Mutating a nanobody against the acetolactate synthase small subunit

The target was the acetolactate synthase small subunit from Bacillaceae: MKRTLSLLVNNQLGVLNRLTNLFLRKGLNIESLAVAPVNESSISLMTIVVNVVEEQEVEKIKLQLDKQIDVIQITDISEQIALTN

The starting nanobody, numbered sequentially along its chain, was: QVQLQESGGGLVQPGGSLRLSCAASGFTVRTNVMYWVRQAPEKGLEWVSTISGRKGNPYYADSVKGRFTVSRDNAKNTLYLQMNSLKPEDAAQYYCAKLDIYDYYAEIDYRGQGTQVTVSS

Computed backbone of the complex, before any changes:
Amino acid sequence: MKRTLSLLVNNQLGVLNRLTNLFLRKGLNIESLAVAPVNESSISLMTIVVNVVEEQEVEKIKLQLDKQIDVIQITDISEQIALTN
Amino acid sequence: QVQLQESGGGLVQPGGSLRLSCAASGFTVRTNVMYWVRQAPEKGLEWVSTISGRKGNPYYADSVKGRFTVSRDNAKNTLYLQMNSLKPEDAAQYYCAKLDIYDYYAEIDYRGQGTQVTVSS
Repeated sequence: MKRTLSLLVNNQLGVLNRLTNLFLRKGLNIESLAVAPVNESSISLMTIVVNVVEEQEVEKIKLQLDKQIDVIQITDISEQIALTN
Repeated sequence: QVQLQESGGGLVQPGGSLRLSCAASGFTVRTNVMYWVRQAPEKGLEWVSTISGRKGNPYYADSVKGRFTVSRDNAKNTLYLQMNSLKPEDAAQYYCAKLDIYDYYAEIDYRGQGTQVTVSS
């Protein structure tokens, strides 16, 4: 199943590489990735689509992302979309 | 209703210090991502600092790193910017802002009047 995560990140040198490497280490393939800065700052919104087999894979990666100093906020867009329907 | 009121600006000599305040109402500063931005005459907005909501982690533009400190007083619902070692290039109108985050984009909501910082010898 596809899950879309939106991350607000402090996009300093090497941050995107470290974040994508977390997905690799968890065996999650990134199907799409978009990054755009917020108002000409180093703070960026990073949108990631991954395929997962089980819901718990998403919860595990979210916990690991939340431990990163440069990850400011995590939004699971797939859950928000389901809640607004 | 979201309201932001900046204060604490003024005239200071190079090397001096100022502390800016941003009183917020209509939302909780502690749970929101907050920004400091500034604008010099005939220039666009420049990002200065961000503080995360839940964790309270600070982030700074390279131009102010080591000189400025963002903080908050959650009991007063107030954001602060301590500015030390001020330089002429720091002169600007300073605004605080709440970050509005949507599914696929984010934008700053700076709706206060700002506070003027002037640096001159």

Every structure and binding effect described here was computed rather than measured.

The first variant carried Tyr35Arg in the binder's CDR1, and predicted binding was much weaker. The tyrosine had rested against target Val38 and Ile43, whereas the arginine variant could not be placed reliably. A charge was probably unwelcome beside these hydrophobic side chains. The starting design remained the incumbent, the best so far.

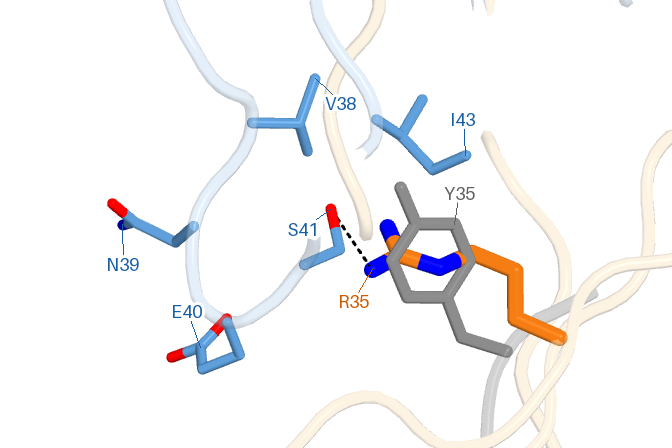
Tyr35Arg near target Val38 and Ile43, with the old side chain gray, the new one orange and target residues blue. Throughout, dashed lines are the polar contacts of just the one model drawn; the text counts only contacts that most of the models share.

Tyr104His, in CDR3, left computed binding about the same. Tyrosine had packed against target Thr47, while histidine only grazed it and Leu45. A smaller aromatic ring seemed tolerable, but it offered no advantage and was not kept.

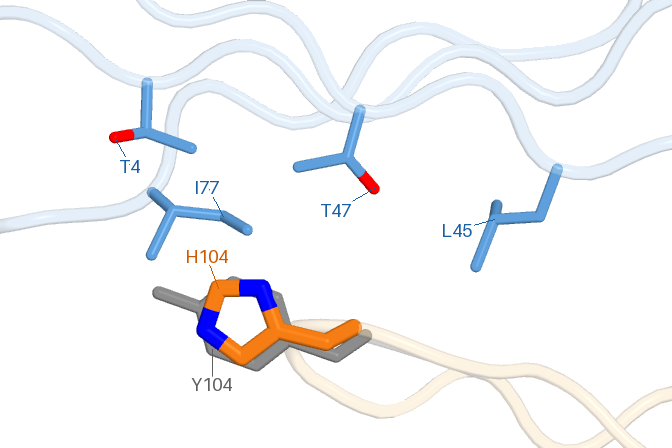
Tyr104His beside target Leu45 and Thr47.

With Ile108Leu, also in CDR3, the prediction was essentially unchanged. Both side chains lay against target Asn39, as suited isomers of similar size and hydrophobicity. The incumbent kept its isoleucine.

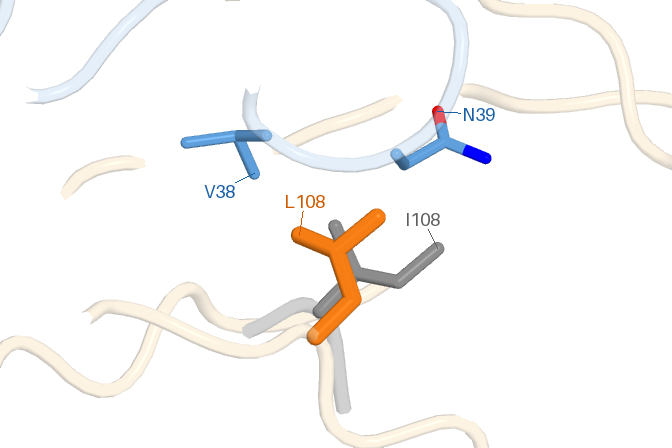
Ile108Leu with target Val38 and Asn39.

Thr50Trp, in CDR2, came out far behind in the prediction. Threonine had only brushed target Ile43, and with tryptophan no dependable complex emerged. That light contact apparently did not mean there was room for a large ring.

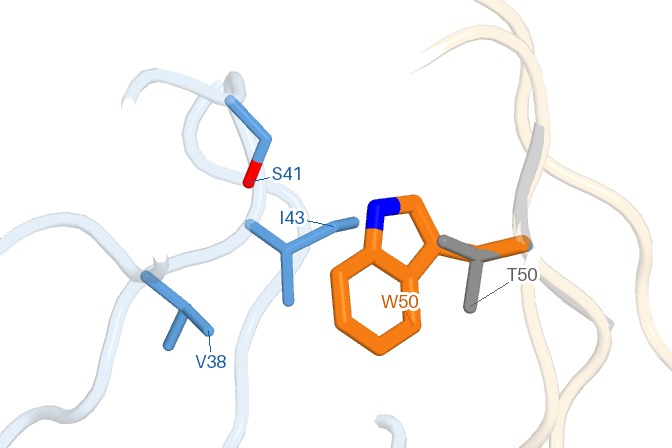
Thr50Trp laid onto the earlier design's pose, near target Val38, Ser41 and Ile43.

Val33Ala in CDR1 was combined with Ser52Lys and Asn57Trp in CDR2, and computed binding went down sharply. Valine had packed against target Leu8, while the serine and asparagine had lightly touched target Ile72 and Ile69, respectively. The variant had no convincing placement. Lost hydrophobic packing or added bulk could have been responsible, but the effects could not be separated.

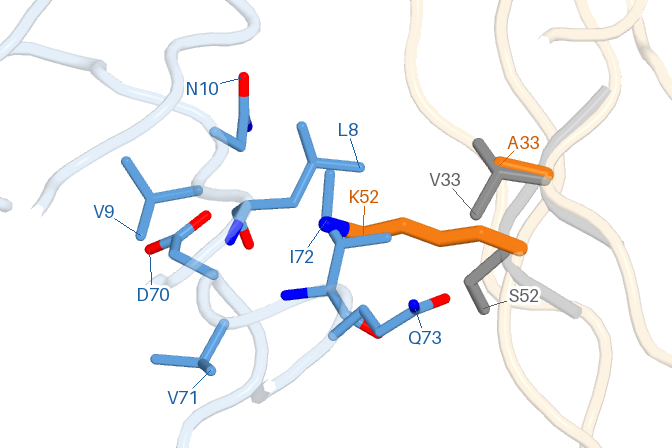
Ser52Lys and Val33Ala laid onto the earlier design's pose, near target Leu8 and Ile72.

Ile108Phe, in CDR3, made predicted binding stronger. Isoleucine had packed against target Asn39, and phenylalanine reached Val38 as well, suggesting that the broader ring covered more hydrophobic surface. Elsewhere, binder Leu99 gained packing with target Val38, and binder Ile101 with target Leu8 and Leu45, while binder Val33 and Asp103 lost theirs with target Leu8 and Ile77, respectively. This variant became the incumbent.

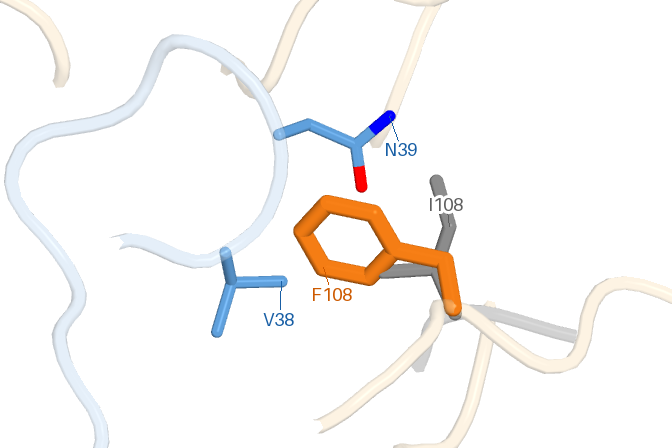
Ile108Phe with target Val38 and Asn39.

Thr50Tyr in CDR2, together with Ala106Met and Phe108His in CDR3, had a strongly negative predicted effect. The threonine had grazed target Ile43 and Ile72, the alanine had grazed Val38 and Leu45, and the phenylalanine had covered Val38 and Asn39. No reliable complex remained. Crowding at the small positions and a more polar ring at 108 were both plausible causes.

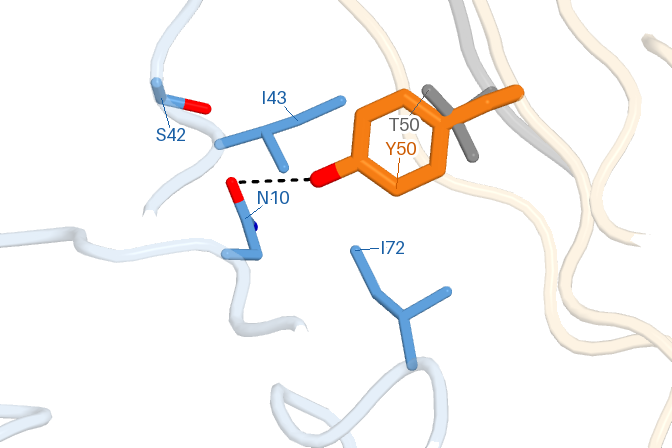
Thr50Tyr near target Asn10, Ile43 and Ile72.

Predicted binding was far weaker with Tyr59Gln in CDR2. Tyrosine had packed against target Asn10 and Ile72 and hydrogen-bonded to the backbone of Ile69. With glutamine, the binder's position became uncertain. An amide can also form hydrogen bonds, but it probably could not replace the ring's reach and flat packing surface.

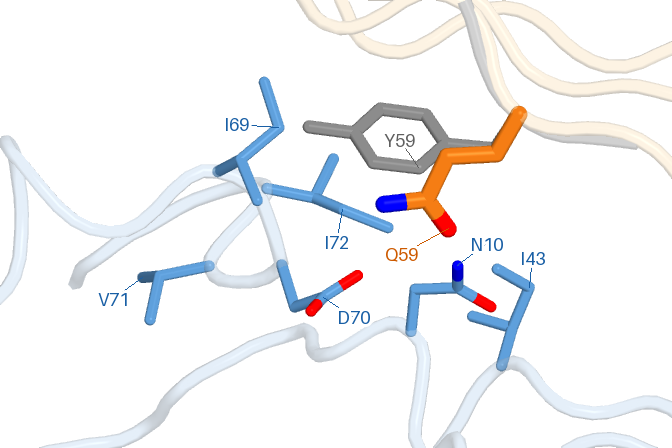
Tyr59Gln laid onto the earlier design's pose, near target Asn10, Ile69 and Ile72.

Tyr104Asn, in CDR3, came out behind in the prediction. In the incumbent, tyrosine lay against target Ala34 and Thr47. Asparagine instead hydrogen-bonded to Thr47, while binder Asp103 lost its backbone hydrogen bond to that residue and binder Ile101 lost its packing with target Leu45. The new polar contact apparently did not make up for the ring.

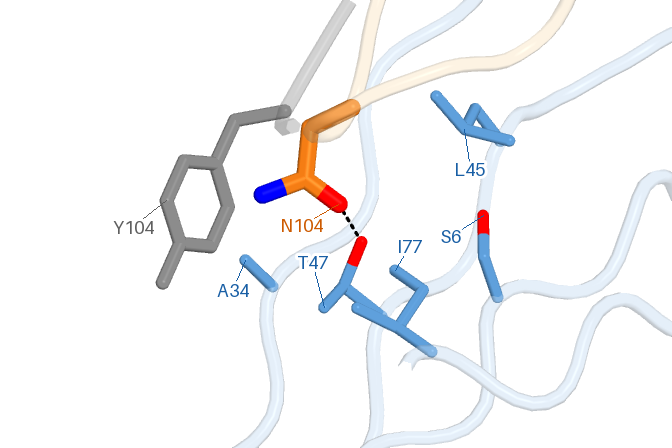
Tyr104Asn beside target Ala34, Leu45 and Thr47.

At the same position, Tyr104Gly sent computed binding down. Glycine only skimmed target Leu45 and Thr47, and the backbone hydrogen bond from binder Asp103 again disappeared. Binder Arg54 gained a salt bridge with target Asp66, but binder Leu99 and Ile101 lost packing. The ring may therefore have helped to hold the surrounding loop in place.

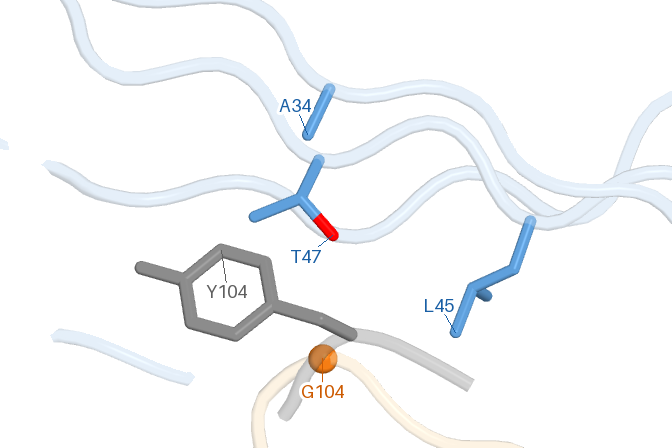
Tyr104Gly beside target Ala34, Leu45 and Thr47.

A variant joining Thr50Tyr in CDR2 with Tyr104Thr and Phe108Val in CDR3 fell far behind in the prediction. It removed the rings that had met target Ala34, Thr47, Val38 and Asn39, and no trustworthy arrangement was found. It also put bulk at binder position 50 again, although no single mutation could be blamed.

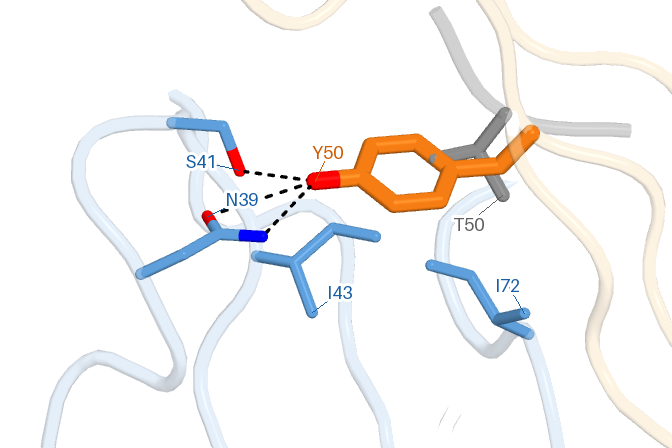
Thr50Tyr near target Ser41, Ile43 and Ile72.

Tyr35Phe, in CDR1, had a positive predicted effect. Both rings made only light contact with target Leu8 and Ile43, while packing against Leu8 passed from binder Ile101 to binder Val33. Dropping the hydroxyl may have suited these nonpolar surroundings, though the contacts did not clearly explain the gain. The new incumbent carried both Phe35 and Phe108.

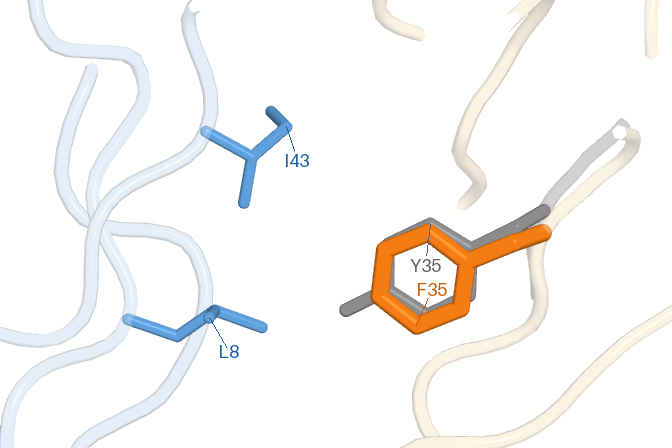
Tyr35Phe with target Leu8 and Ile43.

Computed binding dropped steeply when Val33Trp in CDR1 accompanied Tyr104Val and Phe108Trp in CDR3. Binder Val33 had nestled against target Leu8, Ile72 and Gln73, the tyrosine against Thr47, and the phenylalanine against Val38 and Asn39. The variant could not be positioned with confidence, perhaps because of oversized tryptophans, the missing ring at 104, or both.

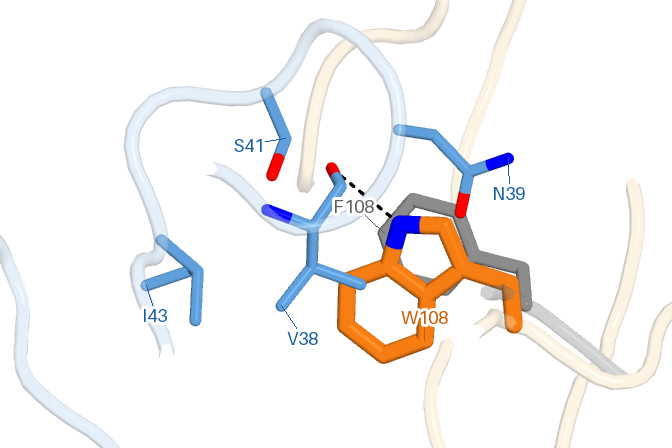
Phe108Trp near target Val38, Asn39 and Ile43.

Val33Tyr alone made predicted binding much weaker. The fit of this CDR1 valine against target Leu8, Ile72 and Gln73 gave way to an unreliable complex. The site probably had room for a compact hydrophobic side chain but not for an aromatic ring.

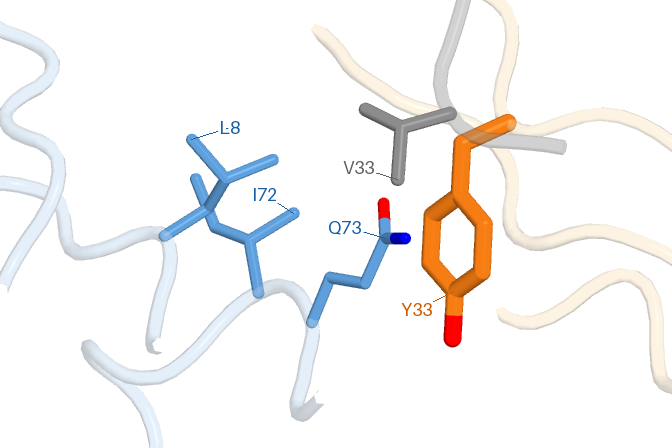
Val33Tyr with target Leu8, Ile72 and Gln73.

For Ile101Leu, in CDR3, the predicted effect was strongly negative. Isoleucine had packed against target Leu45, whereas leucine merely brushed Leu45, Gln73 and Thr75. Moving the side chain's branch point seemed to loosen the fit, at least within this loop sequence.

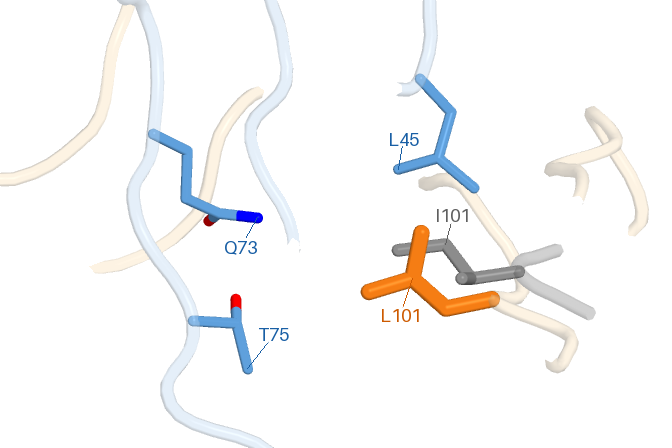
Ile101Leu with target Leu45, Gln73 and Thr75.

Leu99Ile, nearby in CDR3, came out far behind in the prediction. Isoleucine kept leucine's packing with target Leu8 and added Val38. Other CDR3 contacts appeared, including a hydrogen bond from binder Tyr102 to target Gln80, while binder Asn57 lost its packing with target Ile69. These changes did not explain so large a setback.

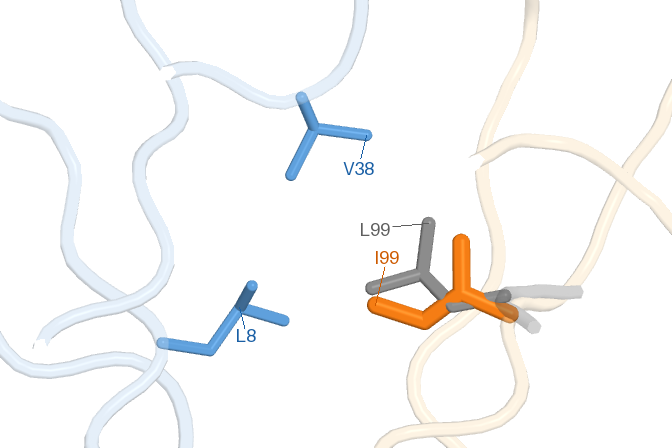
Leu99Ile with target Leu8 and Val38.

With Tyr105Asp in CDR3, computed binding went down a long way. Tyrosine had lightly touched target Ala36 and Leu45, and aspartate grazed only Leu45. Binder Tyr102 gained contact with target Gln80, but binder Asn57 and Ile101 lost packing with target Ile69 and Leu45, respectively. A carboxylate was probably costly beside this nonpolar patch.

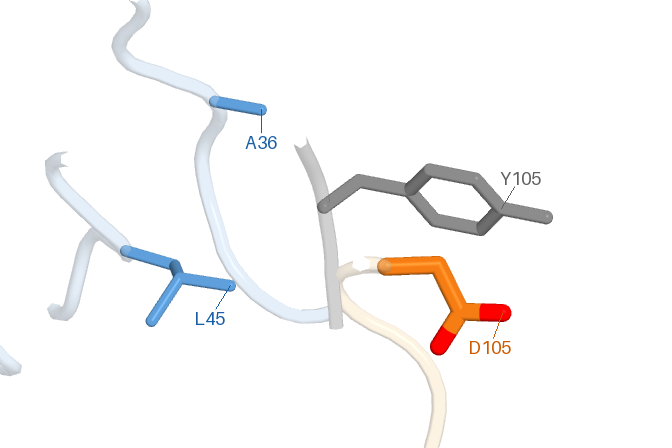
Tyr105Asp with target Ala36 and Leu45.

Asp100Val, Ile101Leu and Asp103Arg, all in CDR3, together made predicted binding stronger. Position 100 had no persistent target contact before or after, leucine again traded packing with target Leu45 for lighter touches, and arginine preserved the backbone hydrogen bond to target Thr47. The contacts thus left the gain unexplained. Replacing the aspartates may have improved the loop's charge or shape enough to offset or accommodate a leucine that had been harmful alone. All three mutations passed into the incumbent.

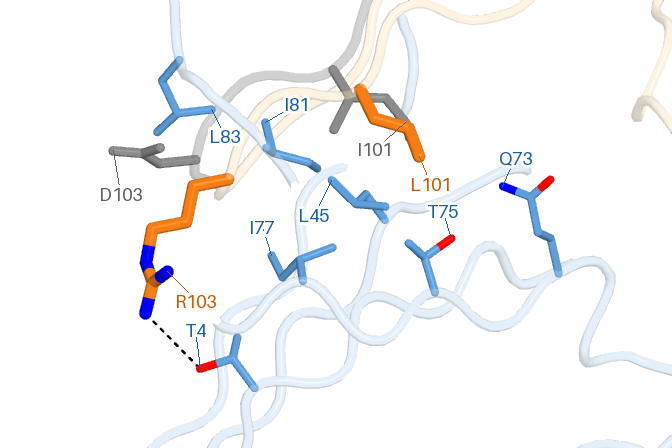
Ile101Leu and Asp103Arg near target Leu45, Thr75, Ile77 and Leu83.

Arg103Asp, Tyr104Gly and Phe108Leu, also in CDR3, had a large negative predicted effect. The binder shifted on the target, and position 103 lost its backbone hydrogen bond to target Thr47. Glycine gave up the ring's packing with target Ala34 and Thr47, although leucine still met Val38 and Asn39. Aspartate had supported that hydrogen bond earlier, so its loss may have reflected the missing ring, but the mutations were not separated here. The incumbent stayed.

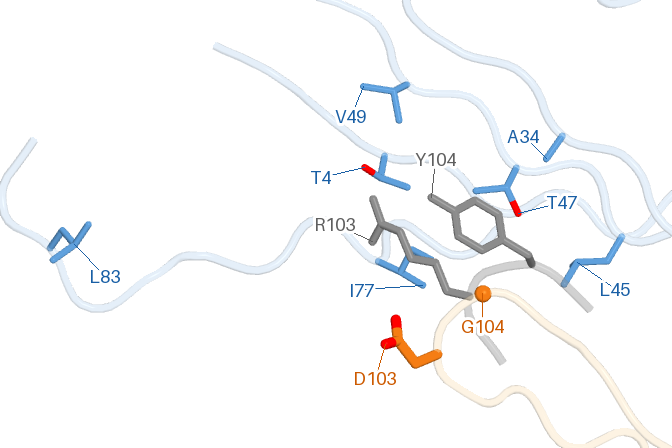
Arg103Asp and Tyr104Gly near target Ala34, Leu45, Thr47 and Ile77.

The best design overall carried Tyr35Phe, Asp100Val, Ile101Leu, Asp103Arg and Ile108Phe, and its predicted binding was far stronger than that of the starting nanobody, with a confidently modelled interface.

Its sequence was: QVQLQESGGGLVQPGGSLRLSCAASGFTVRTNVMFWVRQAPEKGLEWVSTISGRKGNPYYADSVKGRFTVSRDNAKNTLYLQMNSLKPEDAAQYYCAKLVLYRYYAEFDYRGQGTQVTVSS

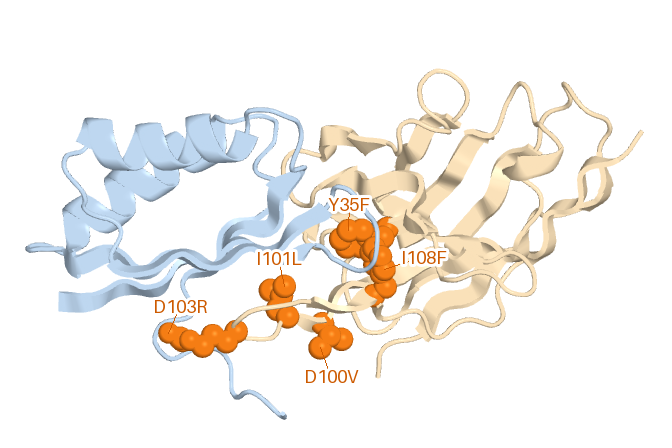
The whole final complex, with the target pale blue, the binder pale orange and side chains that differ from the start as orange spheres.

For this target, the predictions favored closely fitted hydrophobic and aromatic side chains. On the binder, that meant a compact Val33 against target Leu8, Ile72 and Gln73, and Leu99 against target Leu8 and Val38. It meant Tyr59 for packing with target Asn10 and Ile72 and hydrogen bonding to the Ile69 backbone, an aromatic ring at 104 over target Thr47, and phenylalanine at both 35 and 108, the latter covering target Val38 and Asn39. Binder Val100, Leu101 and Arg103 were favored as a set, with position 103 bonding through its backbone. Binder Trp47 against target Ser41 and Ile43, binder Tyr102 against target Leu83, and a salt bridge from binder Lys55 to target Asp66 also supported the modelled interface, but were never varied.

The predictions argued against large rings at binder positions 33 and 50, arginine at 35, aspartate at 105, and removing the rings at 59 or 104. Even a lone exchange between leucine and isoleucine at 99 or 101 was costly, suggesting that side-chain shape mattered there as well as hydrophobicity.